# A minibinder for a Lactobacillaceae helix-turn-helix protein

The surface this binder covers is mostly helical. Near the target's N terminus, a patch of isoleucine, threonine, phenylalanine and leucine side chains is bordered by acidic and basic residues, while a lysine-rich stretch later in the sequence offers a second area of contact. The target is a helix-turn-helix domain-containing protein from Lactobacillaceae, possibly just one domain of it, and the binder has 92 residues.

Target sequence: MSSITYSERIKIETFCDLGLTNIQMAERLKRSPSTISYELSRCQPYQAELAQANAEYKRAHCGRKTKLNAKLKQIILNHLRLSWSPEVIAHELKLATKSIYNWLYQGKIEFSLSELPEHGLRQRRNLD

Starting binder: SEEEQRRRIQARVEFFTVFFNKMEEVLNDYVRTGKVIENLTMEDPELGPMRLTQFFPRESDGLSEEERQEEIEEIREYIQVRLDILQELKNQ

Predicted starting complex, target first:
């Protein structure tokens, strides 16, 4: 049984947008309903790019190098705008926390560090 | 009912078909001009305004030209997969 491809993830995203059931998705993709159920559990609401990143993150022997593309960036931005911390985003989306911080420090995500829940403050800047 | 669900799904298929065809047109304009139109939306009867250019790479992203072209190709493939599956469902 082959793993779900990125193209199939885009199809699953479309089926979710249209309101198809898990059984309908399984039939159209020629996959078991349990395979679809597991795939849908990767993220909610289902987004193909996030599900793909989750799958890549979980592969243990793969060198970890989730590439930040425009779609993943927007997903992260949407969560930041909901006041989620990078730690919470990483935990919920199954991404590396360090990657999110690195992308923020590199200016690759259009979000001010001062807008983070702790306003980007370093706790040791003020010497007592 | 089954028939009401089928009608709703077909209406959703029709909306998203128009939406992704428009996204492709706007992508082609973006490729020609290099400029992203930020507030370009299309109104979904169920979900309200949906942005057409949300995922287009911007100059502020700091991408090399090769990386930018890769992003554009990924968006084209994404649009095409969406349109292909919508077309299959339209024939149901």
């Amino acid at each position: 049984m082959s793993s779900i491809t990125y193209s199939e993830r885009i199809k699953i995203e479309t089926f979710c947008d249209l309101g198809l059931t898990n059984i309908q998705m399984a039939e159209r993709l020629k996959r078991s309903p349990s395979t679809i159920s597991y795939e849908l559990s990767r993220c909610q609401p289902y987004q193909a790019e996030l599900a793909q990143a989750n799958a890549e993150y979980k592969r243990a022997h793969c060198g970890r190098k989730t590439k930040l593309n425009a779609k993943l960036k927007q997903i992260i931005l949407n969560h930041l705008r909901l006041s989620w911390s990078p730690e919470v985003i990483a935990h919920e989306l199954k991404l590396a926390t360090k990657s999110i911080y690195n992308w923020l420090y590199q200016g690759k995500i259009e979000f001010s560090l001062s807008e983070l829940p702790e306003h980007g403050l370093r706790q040791r800047r003020n010497l007592d | 009912s089954e028939e009401e669900q089928r009608r709703r799904i077909q209406a959703r298929v029709e909306f998203f078909t128009v939406f992704f065809n428009k996204m492709e047109e706007v992508l082609n304009d973006y490729v020609r001009t290099g400029k992203v139109i930020e507030n370009l939306t299309m109104e979904d009867p169920e979900l309200g305004p949906m942005r057409l250019t949300q995922f287009f790479p911007r100059e502020s992203d700091g991408l090399s030209e090769e990386e930018r072209q890769e992003e554009i190709e990924e968006i084209r493939e994404y649009i095409q997969v969406r349109l292909d599956i919508l077309q299959e469902l339209k024939n149901q």

All structures here are computed models, and every verdict on binding is a prediction drawn from them, not a measurement.

At the start, the binder's helix 1 lies against target D17, L18 and L20, its helix 2 runs across target I10, E13, T14 and F15, and the loop between them reaches target K71 and K73. A script chooses the substitutions, which are always in the binder. Each variant is compared with the parent sequence, meaning the best design so far.

## Helix 2 and the adjoining face of helix 1

What happens when E70P and I85P place two prolines in helix 2?

Result: The pair is predicted to be damaging, and the model cannot place the binder reliably. In the parent sequence, E70 has no steady partner, while I85 rests on target T14 and F15. Proline lacks the backbone NH that helical hydrogen bonding needs, so either substitution could distort the helix.

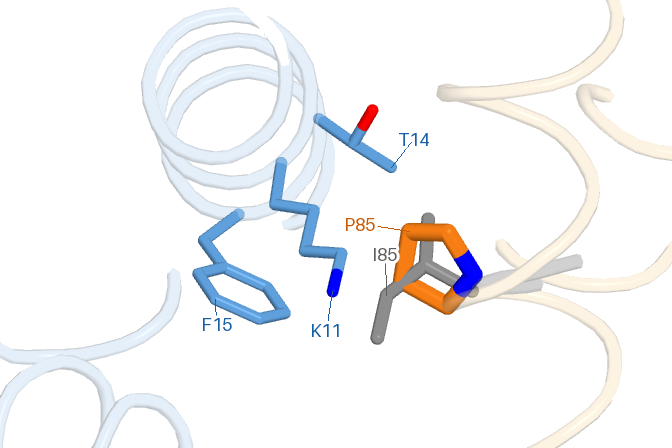
I85P laid onto the parent's pose near target K11, T14 and F15, with the old side chain gray, the new one orange and target residues blue. Dashes in these pictures mark polar contacts in a single prediction; the discussion ignores those that don't recur across predictions.

How does the binder fare with F16L in helix 1, plus E71Y and Y78F in helix 2?

Result: Severe damage is predicted, with no trustworthy binding arrangement. Originally, F16 lies against target D17, E71 grazes target N69 and A70, and Y78 contacts target I10 and E13. Phenylalanine lacks the hydroxyl with which Y78 can hydrogen-bond to target E13, a plausible cost that these combined substitutions cannot isolate.

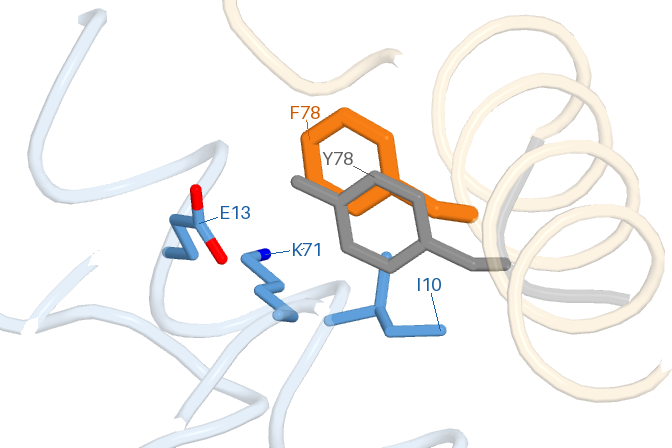
Y78F beside target I10, E13 and K71.

What follows from F16K together with Q92E at the C terminus?

Result: This variant is predicted to be damaging, and its placement is uncertain. F16 and Q92 normally touch target D17 and R28, respectively, so both new charges look complementary. They may simply fail to make up for the packing of the original side chains.

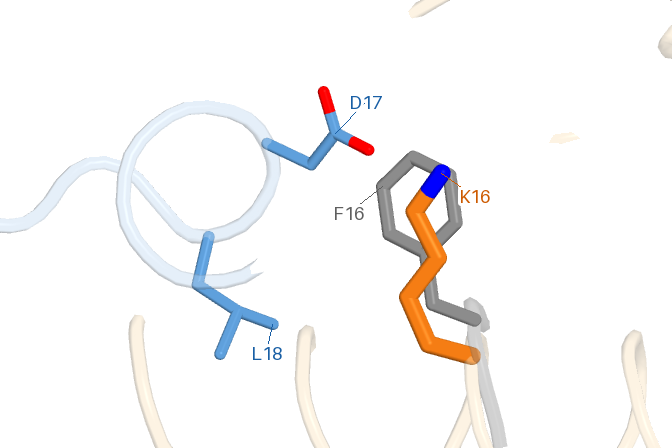
F16K beside target D17 and L18.

What is the effect of Y78F, R82M and L89M, all along helix 2?

Result: The combination is predicted to be highly damaging and yields no dependable complex. The parent's R82 forms salt bridges with target E13 and D17, hydrogen-bonds to target T14 and leans on target I10. Methionine has length but no charge, which probably matters. The Y78 hydroxyl also disappears, and position 89, against target F15 and R28, changes too.

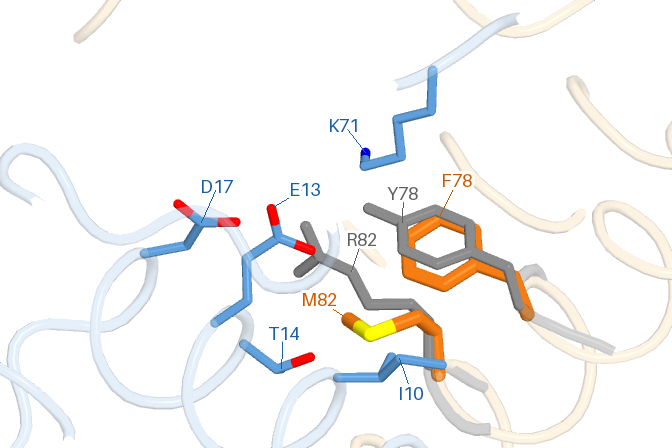
R82M and Y78F laid onto the parent's pose near target I10, E13, T14, D17 and K71.

How does R82Y paired with L89N compare?

Result: The prediction is again severely damaging, with the binder's position unresolved. Tyrosine can donate a hydrogen bond but cannot reproduce R82's salt bridges to target E13 and D17. Asparagine is shorter on hydrocarbon than L89 and presumably a poorer partner for target F15.

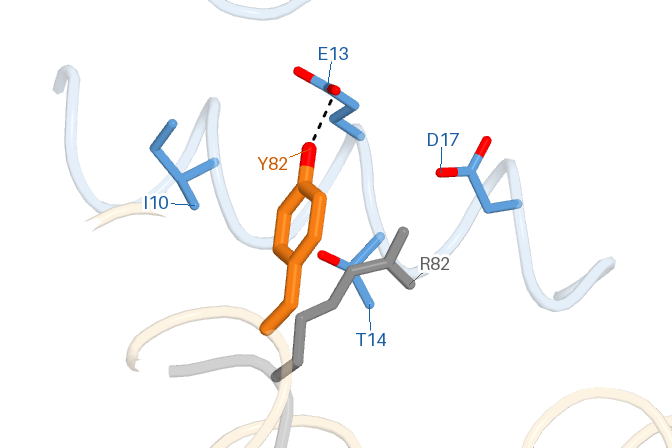
R82Y beside target I10, E13, T14 and D17.

## Helix 2 at the hydrophobic patch

What do two amide side chains, E71Q and L86N, do in helix 2?

Result: They are predicted to be tolerated, performing about like the parent sequence, which is retained. Position 71 loses its faint contact with target N69 and A70. Where L86 sits firmly on target T14 and L18, asparagine only brushes them, and binder R82 loses touch with target I10. This suggests that close packing at position 86 is not essential.

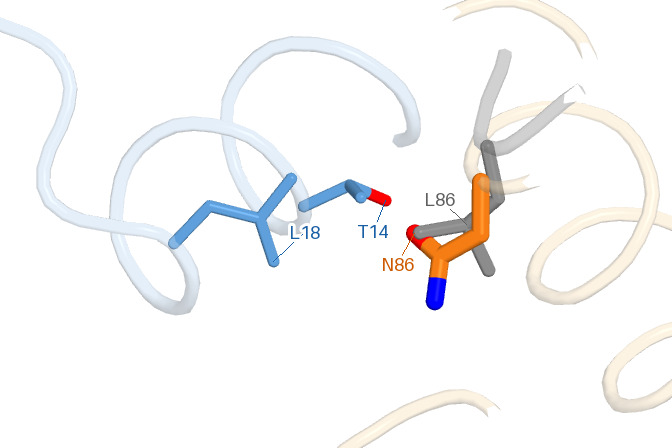
L86N beside target T14 and L18.

What if P57V in the loop accompanies E71Q and I85Y?

Result: The set is predicted to be damaging, leaving no convincing docked structure. P57 has no steady target contact, and E71Q appears in the preceding, tolerated variant. A tyrosine may be too large for I85's place on target T14 and F15, although removing the proline could also loosen the loop.

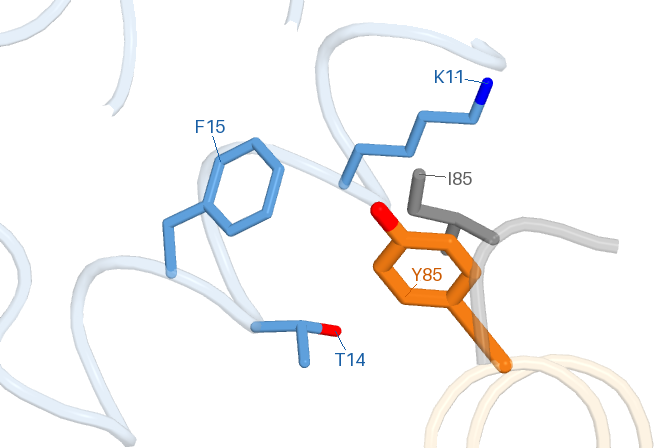
I85Y beside target K11, T14 and F15.

How do E70Y, R82Q and Q92H act together?

Result: Heavy damage is predicted, and the model settles on no clear placement. E70 has no steady contact to lose, whereas Q92 touches target R28. Glutamine at 82 is polar but neutral and shorter than arginine, so the salt bridges to target E13 and D17 are the likeliest loss.

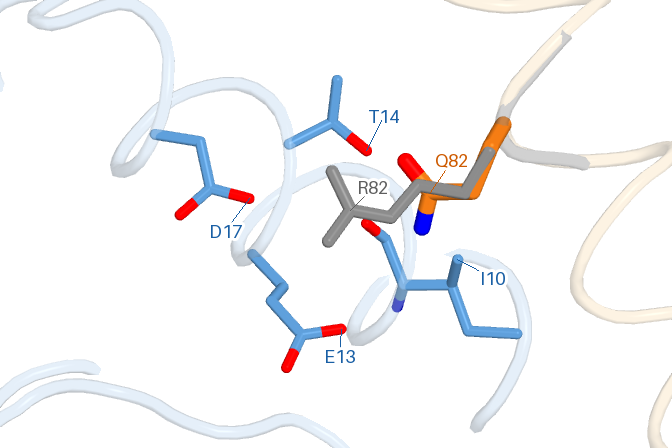
R82Q laid onto the parent's pose near target I10, E13, T14 and D17.

What comes of combining F16H, V81I and L89M?

Result: The trio is predicted to be advantageous, and all three pass into the new parent sequence. H16 stays against target D17, and I81 against target I10. M89 keeps leucine's contacts with target F15 and R28 and adds target L18 and L20, while binder I85 gains target I10. Methionine's long, flexible chain may cover the hydrophobic patch better, though the credit cannot be divided. Its success here also suggests that the earlier variant containing L89M suffers from Y78F or R82M.

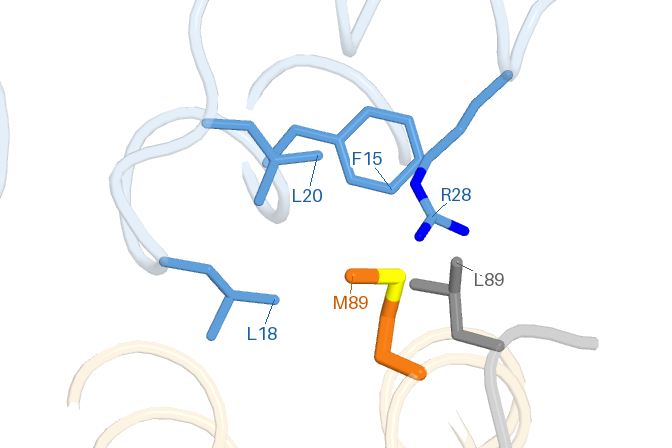
L89M beside target F15, L18, L20 and R28.

## The two helices and their connecting loop

What is the consequence of R12A, E70L and I81R?

Result: This variant is predicted to be very damaging and has no reliable bound position. The parent's R12 hydrogen-bonds to the backbone of target D17 and lies along target L18, and alanine is too short to imitate it. Arginine at 81 puts a charge where isoleucine meets the nonpolar target I10. Either seems more costly than replacing E70, which has no steady contact.

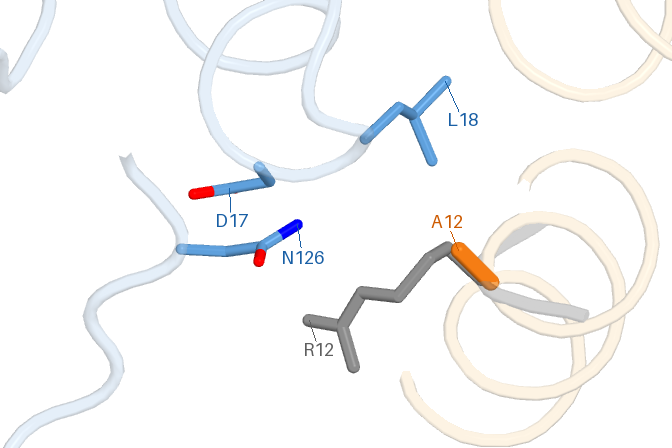
R12A laid onto the parent's pose near target D17, L18 and N126.

How does the design respond to F55E in the loop and I85W in helix 2?

Result: The pair is predicted to be severely damaging, and the binder docks differently. F55 contacts target K71 and Q74, but E55 forms a salt bridge with target K98. I85 sits among target I10, K11, T14 and F15, whereas W85 meets target L113 and S114 and hydrogen-bonds to the backbone of target H119. Tryptophan may not fit the original site, and losing the loop's aromatic ring may contribute.

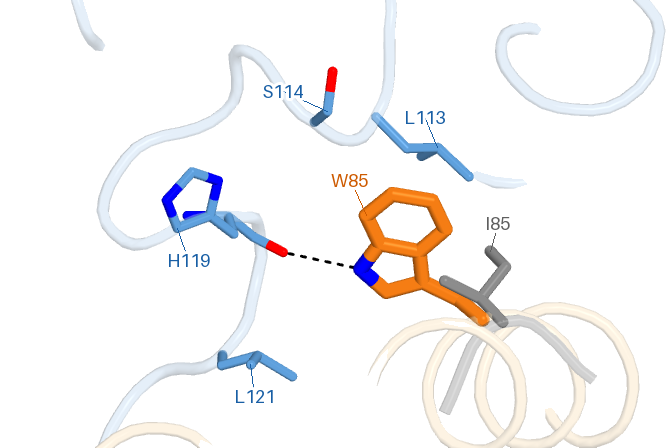
I85W with the old binder laid onto the new pose, near target L113, S114, H119 and L121.

What about L27F in helix 1 with I85V?

Result: These substitutions are predicted to be advantageous, and both are carried forward. Position 27 has no steady target contact before or after. V85 keeps target K11, T14 and F15 but gives up target I10. Elsewhere, binder Q5 gains a hydrogen bond to target Q24, H16 reaches target L18 and I81 reaches target S7, while M89 leaves target F15. A smaller residue at 85 may let the helices settle more snugly, but an indirect effect of F27 is also possible.

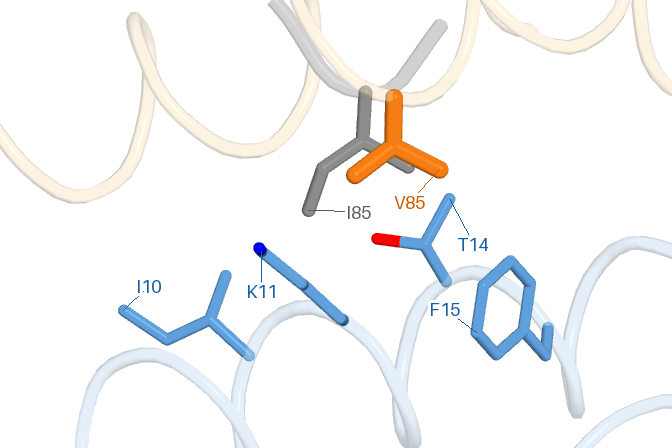
I85V beside target I10, K11, T14 and F15.

Where do R12Y, E70D and R82V leave the design?

Result: They are predicted to be highly damaging, and no credible complex emerges. In this parent, E70 forms a salt bridge with target K67, which the shorter aspartate might not reach. Tyrosine may miss R12's hydrogen bond to the target D17 backbone, and valine cannot supply R82's salt bridges to target E13 and D17.

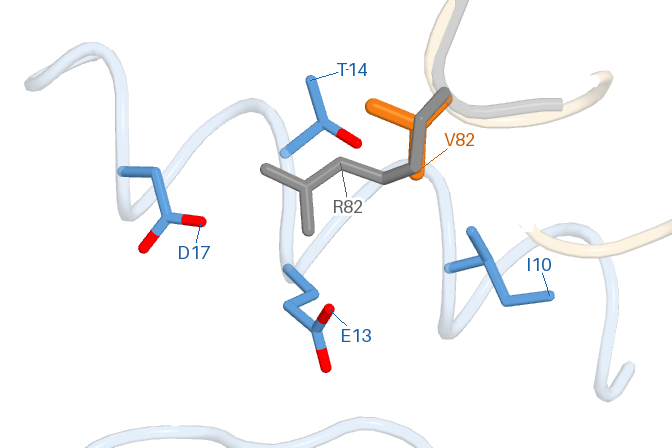
R82V laid onto the parent's pose near target I10, E13, T14 and D17.

## Polar contacts around the patch

What do R12I and L86D do?

Result: Severe damage is predicted. I12 still touches target L18 but loses the hydrogen bond to the target D17 backbone. D86 only grazes target T14, abandoning target L18. Binder Q5 and H16 lose contacts with target Q24 and L18, respectively, and binder E74 comes near the like-charged target E49. Since neutral asparagine at 86 is tolerated in an earlier parent, the new charge or the missing arginine probably matters more than lost leucine packing.

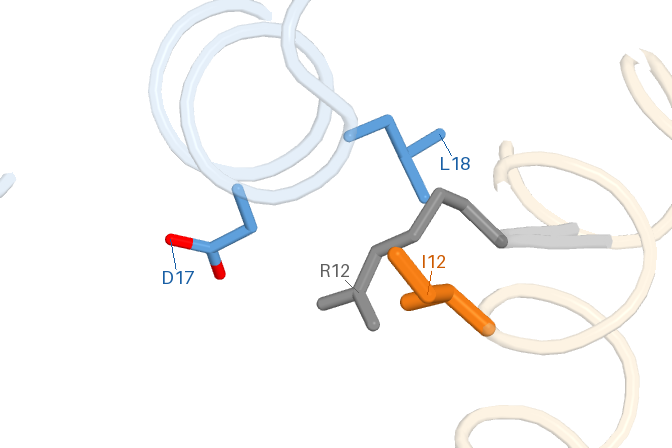
R12I beside target D17 and L18.

What happens when Q5L and R12V make helix 1 more hydrophobic?

Result: The variant is predicted to be strongly damaging. L5 trades glutamine's hydrogen bonds to target Q24 and the target G19 backbone for packing against target L20. V12 keeps target L18 but loses the bond to the target D17 backbone. Binder I9 and H16 lose their contacts too, suggesting that the polar side chains hold helix 1 in place.

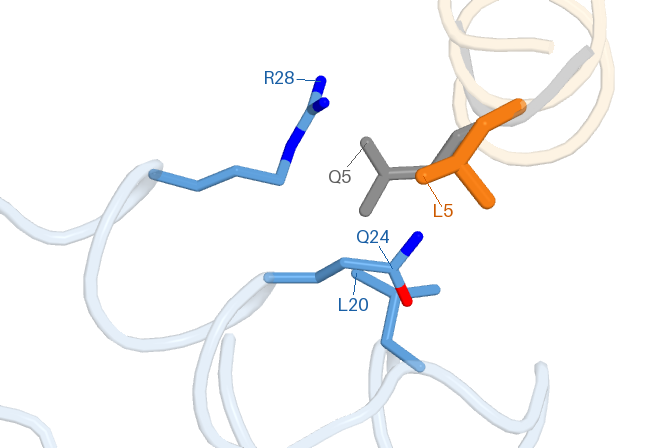
Q5L with the old binder laid onto the new pose, near target L20, Q24 and R28.

How do Y78V and R82H fare in helix 2?

Result: Together they are predicted to be severely damaging, with no dependable placement. Valine lacks the ring and hydroxyl that Y78 presents to target I10 and E13. Histidine, shorter than arginine and usually neutral, is unlikely to bridge target E13 and D17.

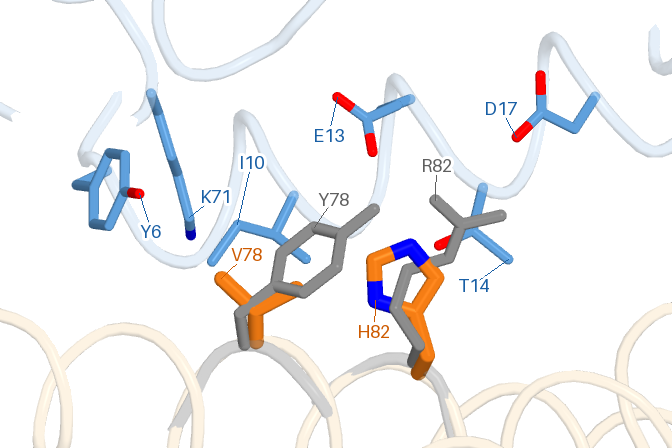
R82H and Y78V laid onto the parent's pose near target Y6, I10, E13, T14, D17 and K71.

What is the outcome of V13L in helix 1 with E71S in helix 2?

Result: The pair is predicted to be advantageous, and both are kept. L13, like valine, rests on target L18, while binder H16 loses that contact. E71 lies against target N69 and A70 and hydrogen-bonds to the latter's backbone, but S71 only skims them. Meanwhile, binder E74 gains a hydrogen bond to target N69, and P57 reaches target A70. Serine may make room for these neighbours, or leucine may pack better; their effects are not separated.

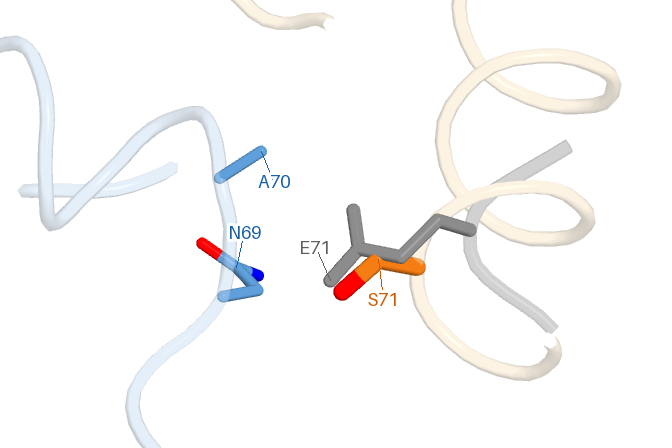
E71S beside target N69 and A70.

## What the target wants from a binder

That variant is the best overall. It carries V13L, F16H, L27F, E71S, V81I, I85V and L89M, has a confidently modelled interface, and is predicted to bind far better than the starting design.

Final binder: SEEEQRRRIQARLEFHTVFFNKMEEVFNDYVRTGKVIENLTMEDPELGPMRLTQFFPRESDGLSEEERQESIEEIREYIQIRLDVLQEMKNQ

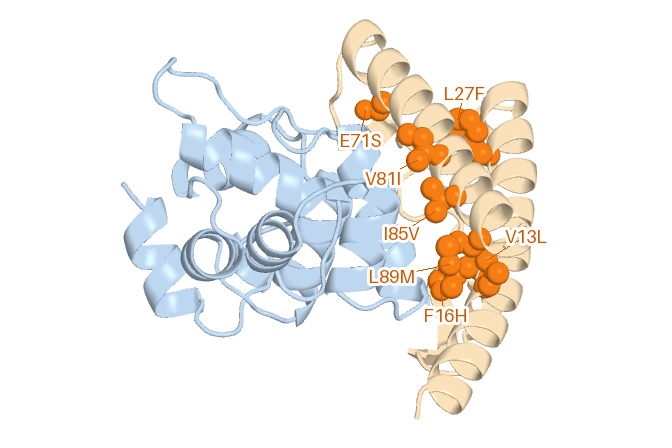
The final complex, with the target pale blue, the binder pale orange and side chains that differ from the start shown as orange spheres.

The predictions favor a hydrophobic centre held by precise polar contacts. Binder R82 pairs with target E13 and D17, Y78 hydrogen-bonds to target E13 and K71, and R12 and Q5 fasten helix 1 to the target backbone at D17 and G19. Every variant replacing one of these four fares much worse, although none changes one alone.

For packing, the models favor moderate nonpolar side chains: binder I81 on target I10, V85 on target T14 and F15, L13 on target L18, and a flexible M89 reaching target L18 and L20. Binder position 86 accepts leucine or neutral asparagine, and histidine suits position 16. At the second contact area, binder F55 rests on target K71, while D61, E67 and E70 complement target K73, K108 and K67, with a small serine at binder position 71.

With the caveat that the substitutions come in groups, the predictions argue against prolines in helix 2, large aromatics at binder position 85, new charges at 81 or 86, and trading the polar anchors for hydrophobic side chains.